A binder to this site on the anti-sigma factor antagonist from Victivallis must cover a largely helical surface on which hydrophobic side chains lie among serines and charged groups. Burying the former without stranding the latter was the chemical problem facing the nanobody (VHH) described here. All structures and binding effects below were computed, not measured.

Target sequence: MELDFKSENGVTVLTMSGRLDSATSGPAEQKISEELSRGGSWIVLMRDLEYVSSAGLRVFLLMAKRLRAAGGKLALAEPAPGVREVLDISGFSTIFTICGDLNDARTALQ

Starting nanobody: EVQLVESGGGLVQAGGSLRLSCVASGIIDNFDFLAWYRQPPGNERDWVATILDDFTLYADSVKGRFTVSRDNAKNTLYLQMNSLEPEDTATYYCWDINRKIWGQGTLVTVSS

Folding the sequences together gives this model.
């Protein structure tokens, strides 16, 4: 599980690569929590995210809660078909802003 | 193994209330990531509500009227449904997201 953080113009783009599962979610959550001090709004870029479990979905809920508390927003961008299905069946598609590409996600955060 | 059994469905007048239960049978280590779905007659299953630990999520169509909750000591998921409308008529299913298992369903019929 690899995480890449790039901030530009008050928006942090988190690129997630690999699998977000029971084994990787704890370390990922810890690293994300450290980086949330950047403030602003975040986009999770999921183009290289191969898999997400329920433990992984918990990470996104934590991010959304913390960002909202600090006045920021969260969008999810470019989920692969399999990951999108998990988001849909878990109800995330009705709660989170999910965009087909990064540019749409940037627009949605404005 | 683990089975989910819904109960509490029935016939209710519009404006009424029902409380659904979903009980997990068998030995389970966690019962913390659960959802309610509903299937209206002749339609596909629609997401209703999700509970993950202390987070609760609701479909817009039920927000403010339905409340999802959980009793970990009893391995039971609840759905409190208030201000019921005829369009809430459906078979309601609980879904254990971690284990990917559905319950058998309980029918709710809301008469006008």
């Amino acid at each position: 599980m690899e995480l890449d953080f790039k901030s530009e113009n008050g928006v942090t783009v988190l690129t997630m690569s690999g699998r977000l599962d029971s084994a990787t979610s704890g370390p990922a959550e810890q690293k994300i929590s450290e980086e949330l001090s950047r403030g602003g709004s975040w986009i999770v870029l999921m183009r290289d995210l191969e898999y997400v479990s329920s433990a992984g979905l918990r990470v996104f809920l934590l991010m959304a809660k913390r960002l909202r508390a600090a006045g920021g927003k969260l969008a999810l961008a470019e989920p692969a078909p399999g990951v999108r299905e998990v988001l849909d069946i878990s109800g995330f598609s009705t709660i989170f802003t999910i965009c087909g590409d990064l540019n749409d996600a940037r627009t949605a955060l404005q | 193994e683990v089975q989910l059994v819904e109960s509490g469905g029935g016939l209710v007048q519009a404006g009424g209330s029902l409380r659904l239960s979903c009980v997990a049978s068998g030995i389970i280590d966690n019962f913390d990531f659960l959802a309610w779905y509903r299937q209206p007659p002749g339609n596909e299953r629609d997401w209703v509500a999700t509970i993950l630990d202390d987070f609760t999520l609701y479909a817009d169509s039920v927000k403010g009227r339905f409340t999802v909750s959980r009793d970990n000591a009893k391995n039971t998921l609840y759905l409190q449904m208030n201000s019921l409308e005829p369009e809430d008529t459906a078979t309601y299913y609980c879904w254990d997201i971690n284990r990917k298992i559905w319950g058998q369903g309980t029918l709710v019929t809301v008469s006008s």

Residues were numbered sequentially along each chain, without an antibody numbering scheme. Each candidate carried one substitution in the nanobody and was compared with the parent, the best design up to that point.

The first candidate, I97L, changed a CDR3 residue that rested against target S90. The substitution was predicted to favor complex formation and was carried forward. Leucine kept that contact and also reached target I89, suggesting that branching farther from the backbone placed its methyl groups better against the helix.

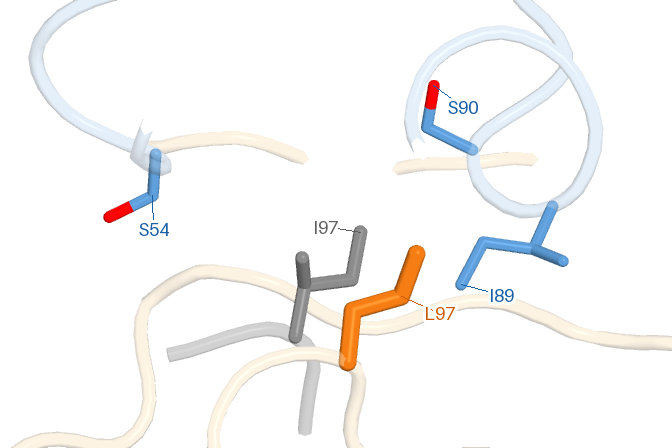
I97L beside target S54, I89 and S90, with the old side chain gray, the new one orange and target residues blue. Dashes in these pictures mark polar contacts in a single prediction; the text counts only contacts that most of the models share.

F55M replaced a CDR2 ring that lay against target R58 and L61. Predicted affinity stood far below that of the parent. Methionine touched target K65 instead, and although binder D32 gained a salt bridge to R58, binder F33, L52 and L57 each lost a contact. The flexible chain probably anchored this hydrophobic patch less well than the ring.

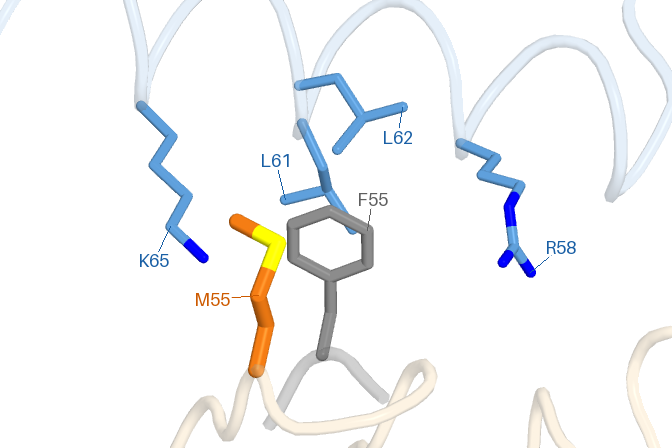
F55M with target R58, L61, L62 and K65.

L52V shortened a CDR2 side chain that met target L57, R58 and L61. The expected effect on affinity was strongly detrimental. The complex could not be modelled reliably, so the cause was uncertain, but valine may have been too short to fill the space.

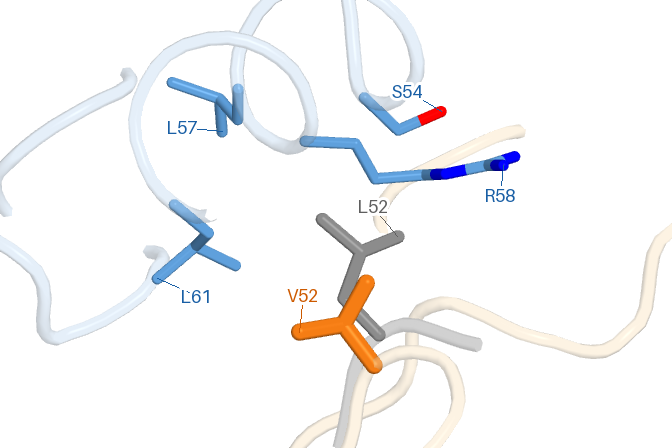
L52V with target S54, L57, R58 and L61.

N30S altered a CDR1 residue with no persistent target contact. Its predicted effect on binding was neutral, and the parent was retained. Serine likewise made no lasting contact, consistent with a position outside the interface.

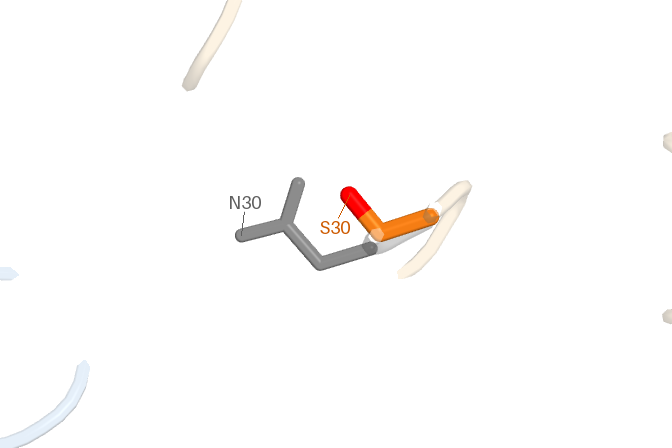
N30S, with no target residue near enough to be drawn.

N98D placed a charge at a CDR3 position that only grazed target S54. It was predicted to leave complex formation essentially unaffected and was not adopted. Aspartate hydrogen-bonded to both the backbone and side chain of S54, while binder L97 traded target I89 for S54 and V86. Binder F55 and L57 also lost contacts, so gains and losses may have cancelled.

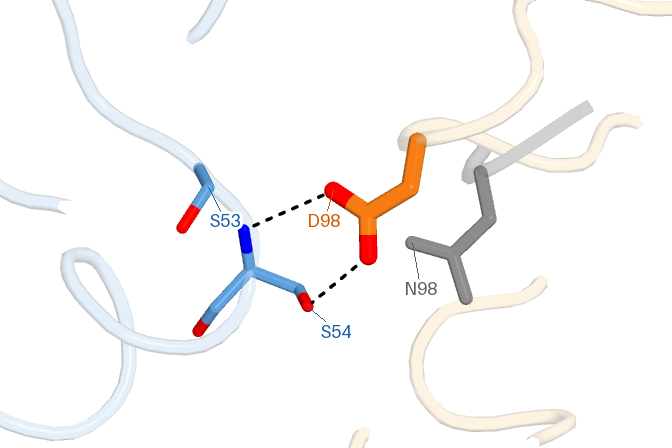
N98D with target S53 and S54.

F33L exchanged a CDR1 ring that touched target S54, L57 and S90 for a smaller hydrophobic group. Modelled affinity rose above that of the parent, and this candidate took its place. Leucine kept S54 and L57, while binder T50 settled against S90. Binder D32 gained a hydrogen bond to target S54 and a salt bridge to R58. Removing bulk may have let these polar groups approach, outweighing some lost CDR2 contacts with target R58 and L61.

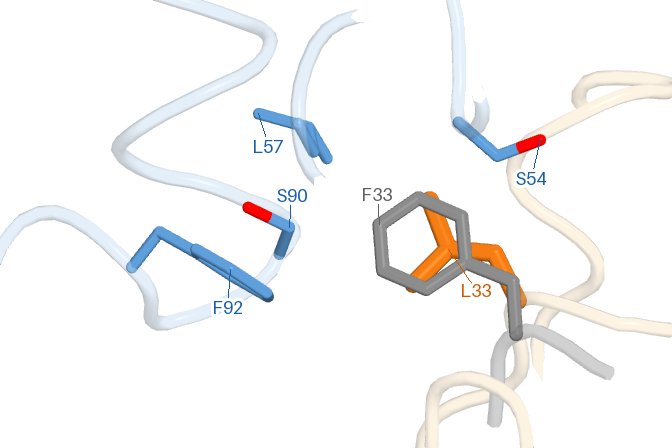
F33L with target S54, L57, S90 and F92.

D53E lengthened the CDR2 residue that formed a salt bridge with target R58. The computed effect on affinity was detrimental. Glutamate kept the bridge and lay against the arginine, but the bridge from binder D32 disappeared. The extra methylene perhaps disturbed an arrangement in which both aspartates could engage R58.

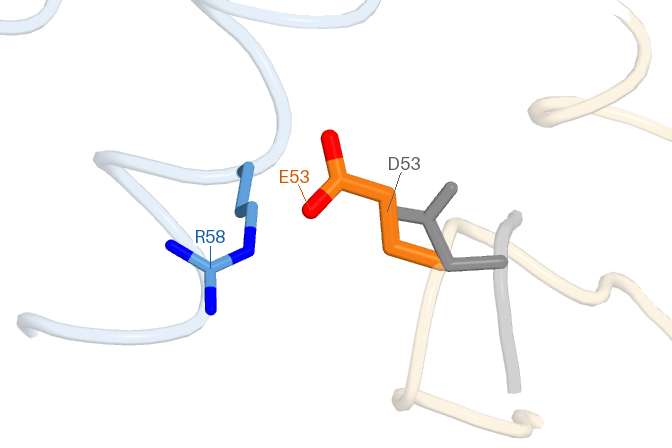
D53E with target R58.

D53L put a hydrocarbon side chain in place of the same partner of target R58. The predicted effect on binding was strongly negative. Leucine touched the arginine but could not pair with its charge, the D32 bridge was lost too, and binder F55 left target F92 and I95. New hydrophobic contacts with target L61 and L62 apparently could not compensate.

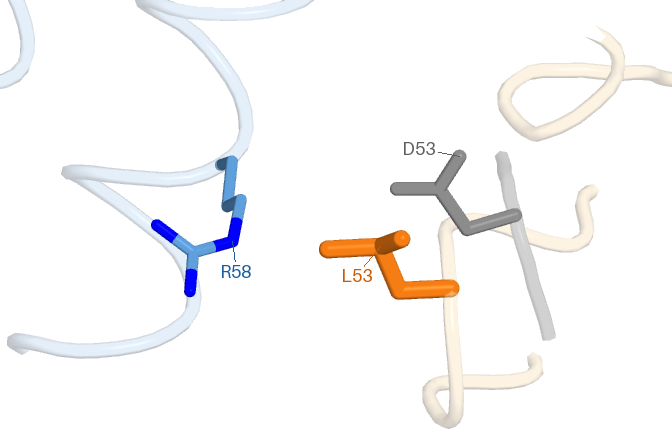
D53L with target R58.

L52I moved the branch point of a side chain that, in this parent, contacted target L57, R58 and F92. The substitution was predicted to disfavor complex formation strongly. Isoleucine kept those partners and added L61, but binder F55 lost target F92 and I95. Since valine had also fared badly, branching next to the backbone may have distorted the loop, though the contacts alone did not explain so large a penalty.

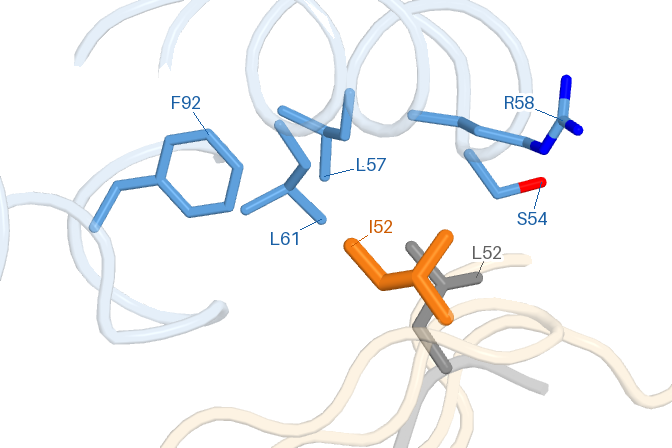
L52I with target S54, L57, R58, L61 and F92.

T50F replaced a CDR2 threonine that sat against target S90 and hydrogen-bonded to its backbone. Expected affinity fell far below that of the parent. No dependable binding geometry emerged. Phenylalanine lacked the hydroxyl and was much larger, and either difference could have been responsible.

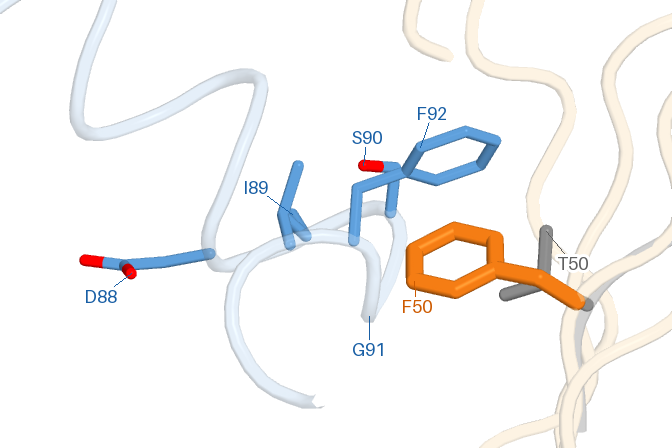
T50F laid onto the parent's pose, with target D88, I89, S90, G91 and F92.

L33N introduced an amide where leucine had touched target S54 and L57. The modelled effect on affinity was severely detrimental. Asparagine kept S54 and hydrogen-bonded to target R58, but no longer covered target L57, and binder D53 lost its salt bridge. The hydrogen bond from binder D32 to S54 also vanished. The position therefore seemed to need hydrophobic character as well as modest size.

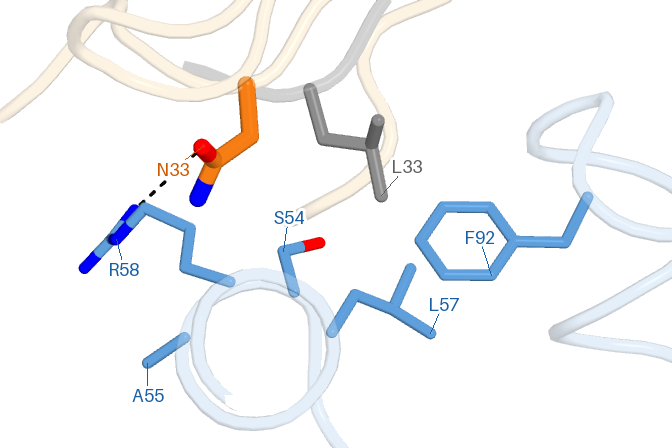
L33N with target S54, A55, L57, R58 and F92.

W95I reduced a large CDR3 side chain that leaned on target I89. The predicted effect on binding was positive, and the candidate became the parent. Isoleucine kept the same partner, and no other contact changed. A compact aliphatic group may have fitted more easily than the indole, but the contacts offered no explanation.

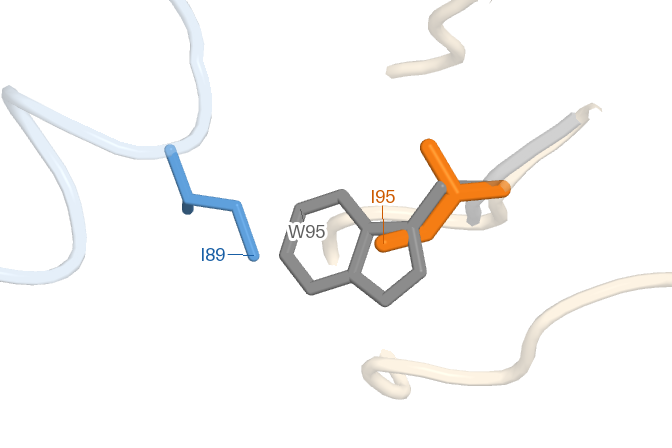
W95I with target I89.

D53P again varied the aspartate paired with target R58. It was expected to disfavor complex formation markedly. Proline made no stable target contact, and the D32 bridge was lost, although binder D54 moved against the arginine. As with leucine, the missing charge was a plausible cause, perhaps compounded by a constrained backbone.

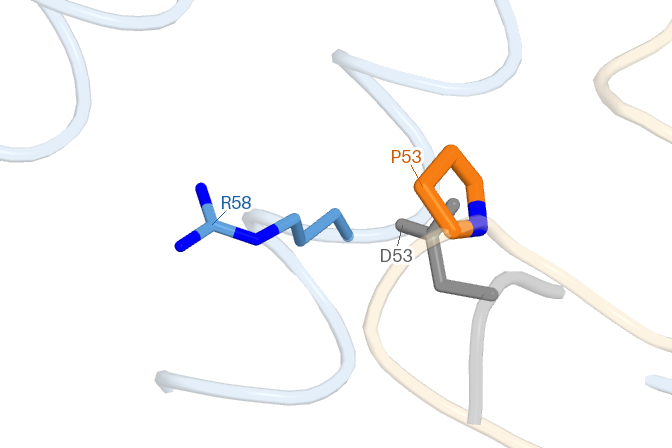
D53P with target R58.

L52Y enlarged a residue whose steady partner was now target R58. Predicted affinity stood well below that of the parent, a large loss. The nanobody could not be placed on the target with confidence, possibly because the phenol ring crowded the helix bearing R58.

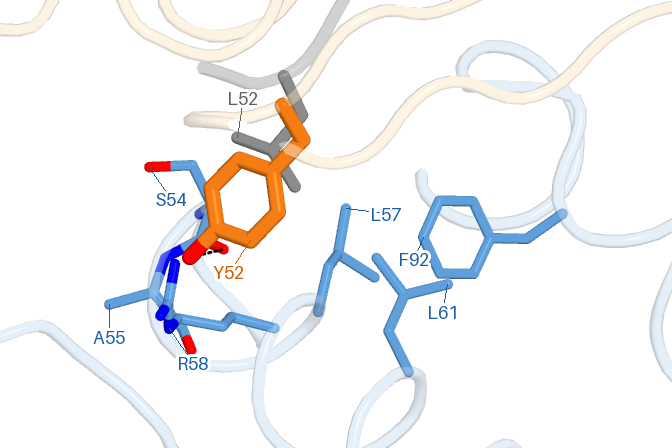
L52Y with target S54, A55, L57, R58, L61 and F92.

N98H put an imidazole at the CDR3 position that brushed target S54. The computed effect on affinity was highly detrimental. Histidine found no lasting partner, binder D32 lost its salt bridge, and binder F55 lost target F92 and I95. Because aspartate had been tolerated in an earlier parent, the bulkier ring may have shifted the nanobody, although the local contacts did not show how.

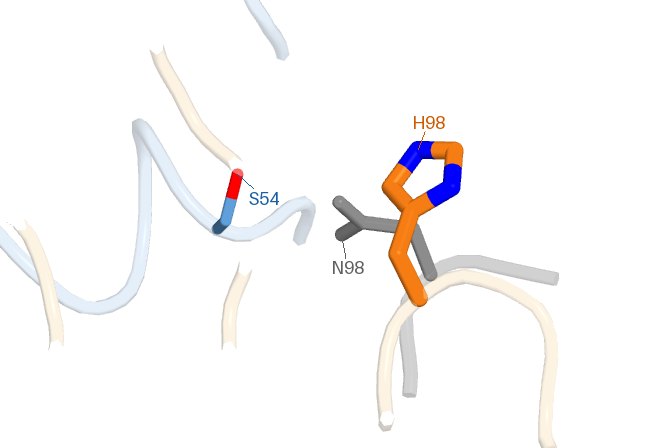
N98H with target S54.

L97F made the CDR3 contact with target I89 and S90 aromatic. The expected effect on binding was negative. Phenylalanine kept both partners and binder L52 gained target F92, so no lost contact accounted for the decline. With leucine preferred over both isoleucine and phenylalanine, shape probably mattered more than hydrophobic area.

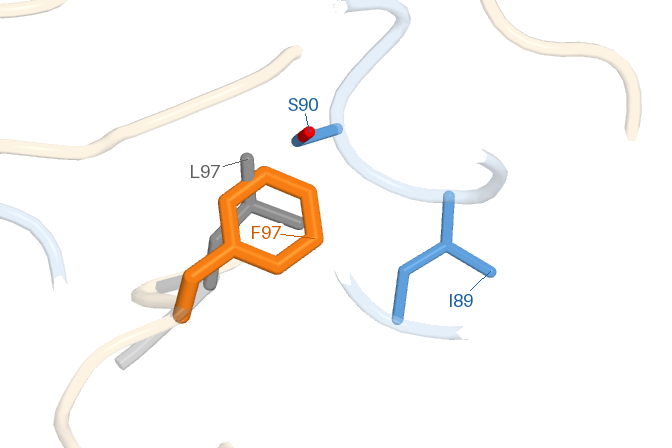
L97F with target I89 and S90.

L52W substituted an indole for the leucine lying against target R58. It was predicted to disfavor complex formation heavily. As with valine and tyrosine, no trustworthy model of the complex resulted. The failure of smaller, isomeric and larger replacements suggested a space closely matched to leucine.

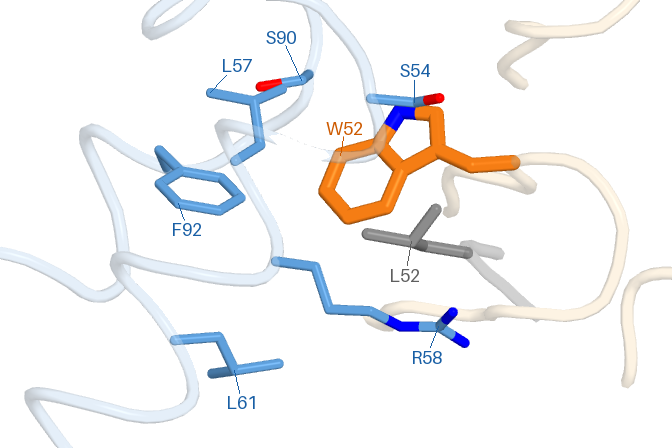
L52W with target S54, L57, R58, L61, S90 and F92.

The best design overall combined I97L, F33L and W95I. Its predicted binding was far better than that of the starting nanobody, and its interface was modelled with confidence.

Final nanobody: EVQLVESGGGLVQAGGSLRLSCVASGIIDNFDLLAWYRQPPGNERDWVATILDDFTLYADSVKGRFTVSRDNAKNTLYLQMNSLEPEDTATYYCIDLNRKIWGQGTLVTVSS

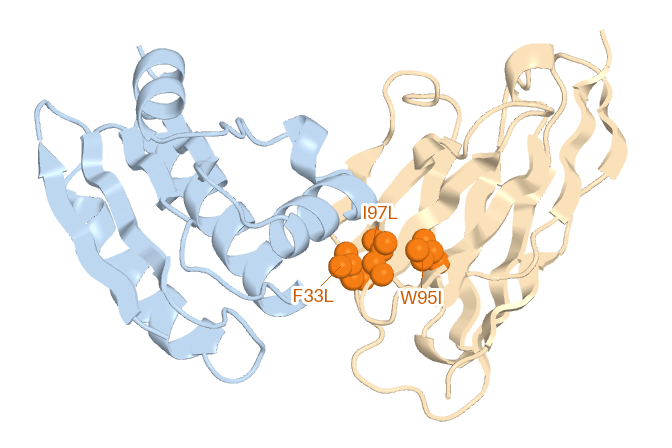
The whole final complex, with the target pale blue, the binder pale orange and the side chains that differ from the start as orange spheres.

Taken together, the predictions favored medium-sized aliphatic side chains at several contact points: binder L33 against target S54 and L57, binder L52 against R58, and binder I95 and L97 over target I89, with L97 also covering S90. At target R58 they favored short acidic partners, with binder D53 and D32 both forming salt bridges. Binder F55 supplied a ring for the patch of target L61, F92 and I95, and the small binder T50 hydrogen-bonded to the backbone of S90. Binder Y37, W47 and L57 completed the interface along target residues 89 to 95 but were never varied.

The predictions argued against aromatic bulk at binder positions 33, 50, 52, 95 and 97, branching next to the backbone at 52, an amide at 33, methionine at 55, histidine at 98, and lengthening or neutralizing the acid at 53. Throughout, they favored a close fit of shape and charge over simply adding contacts.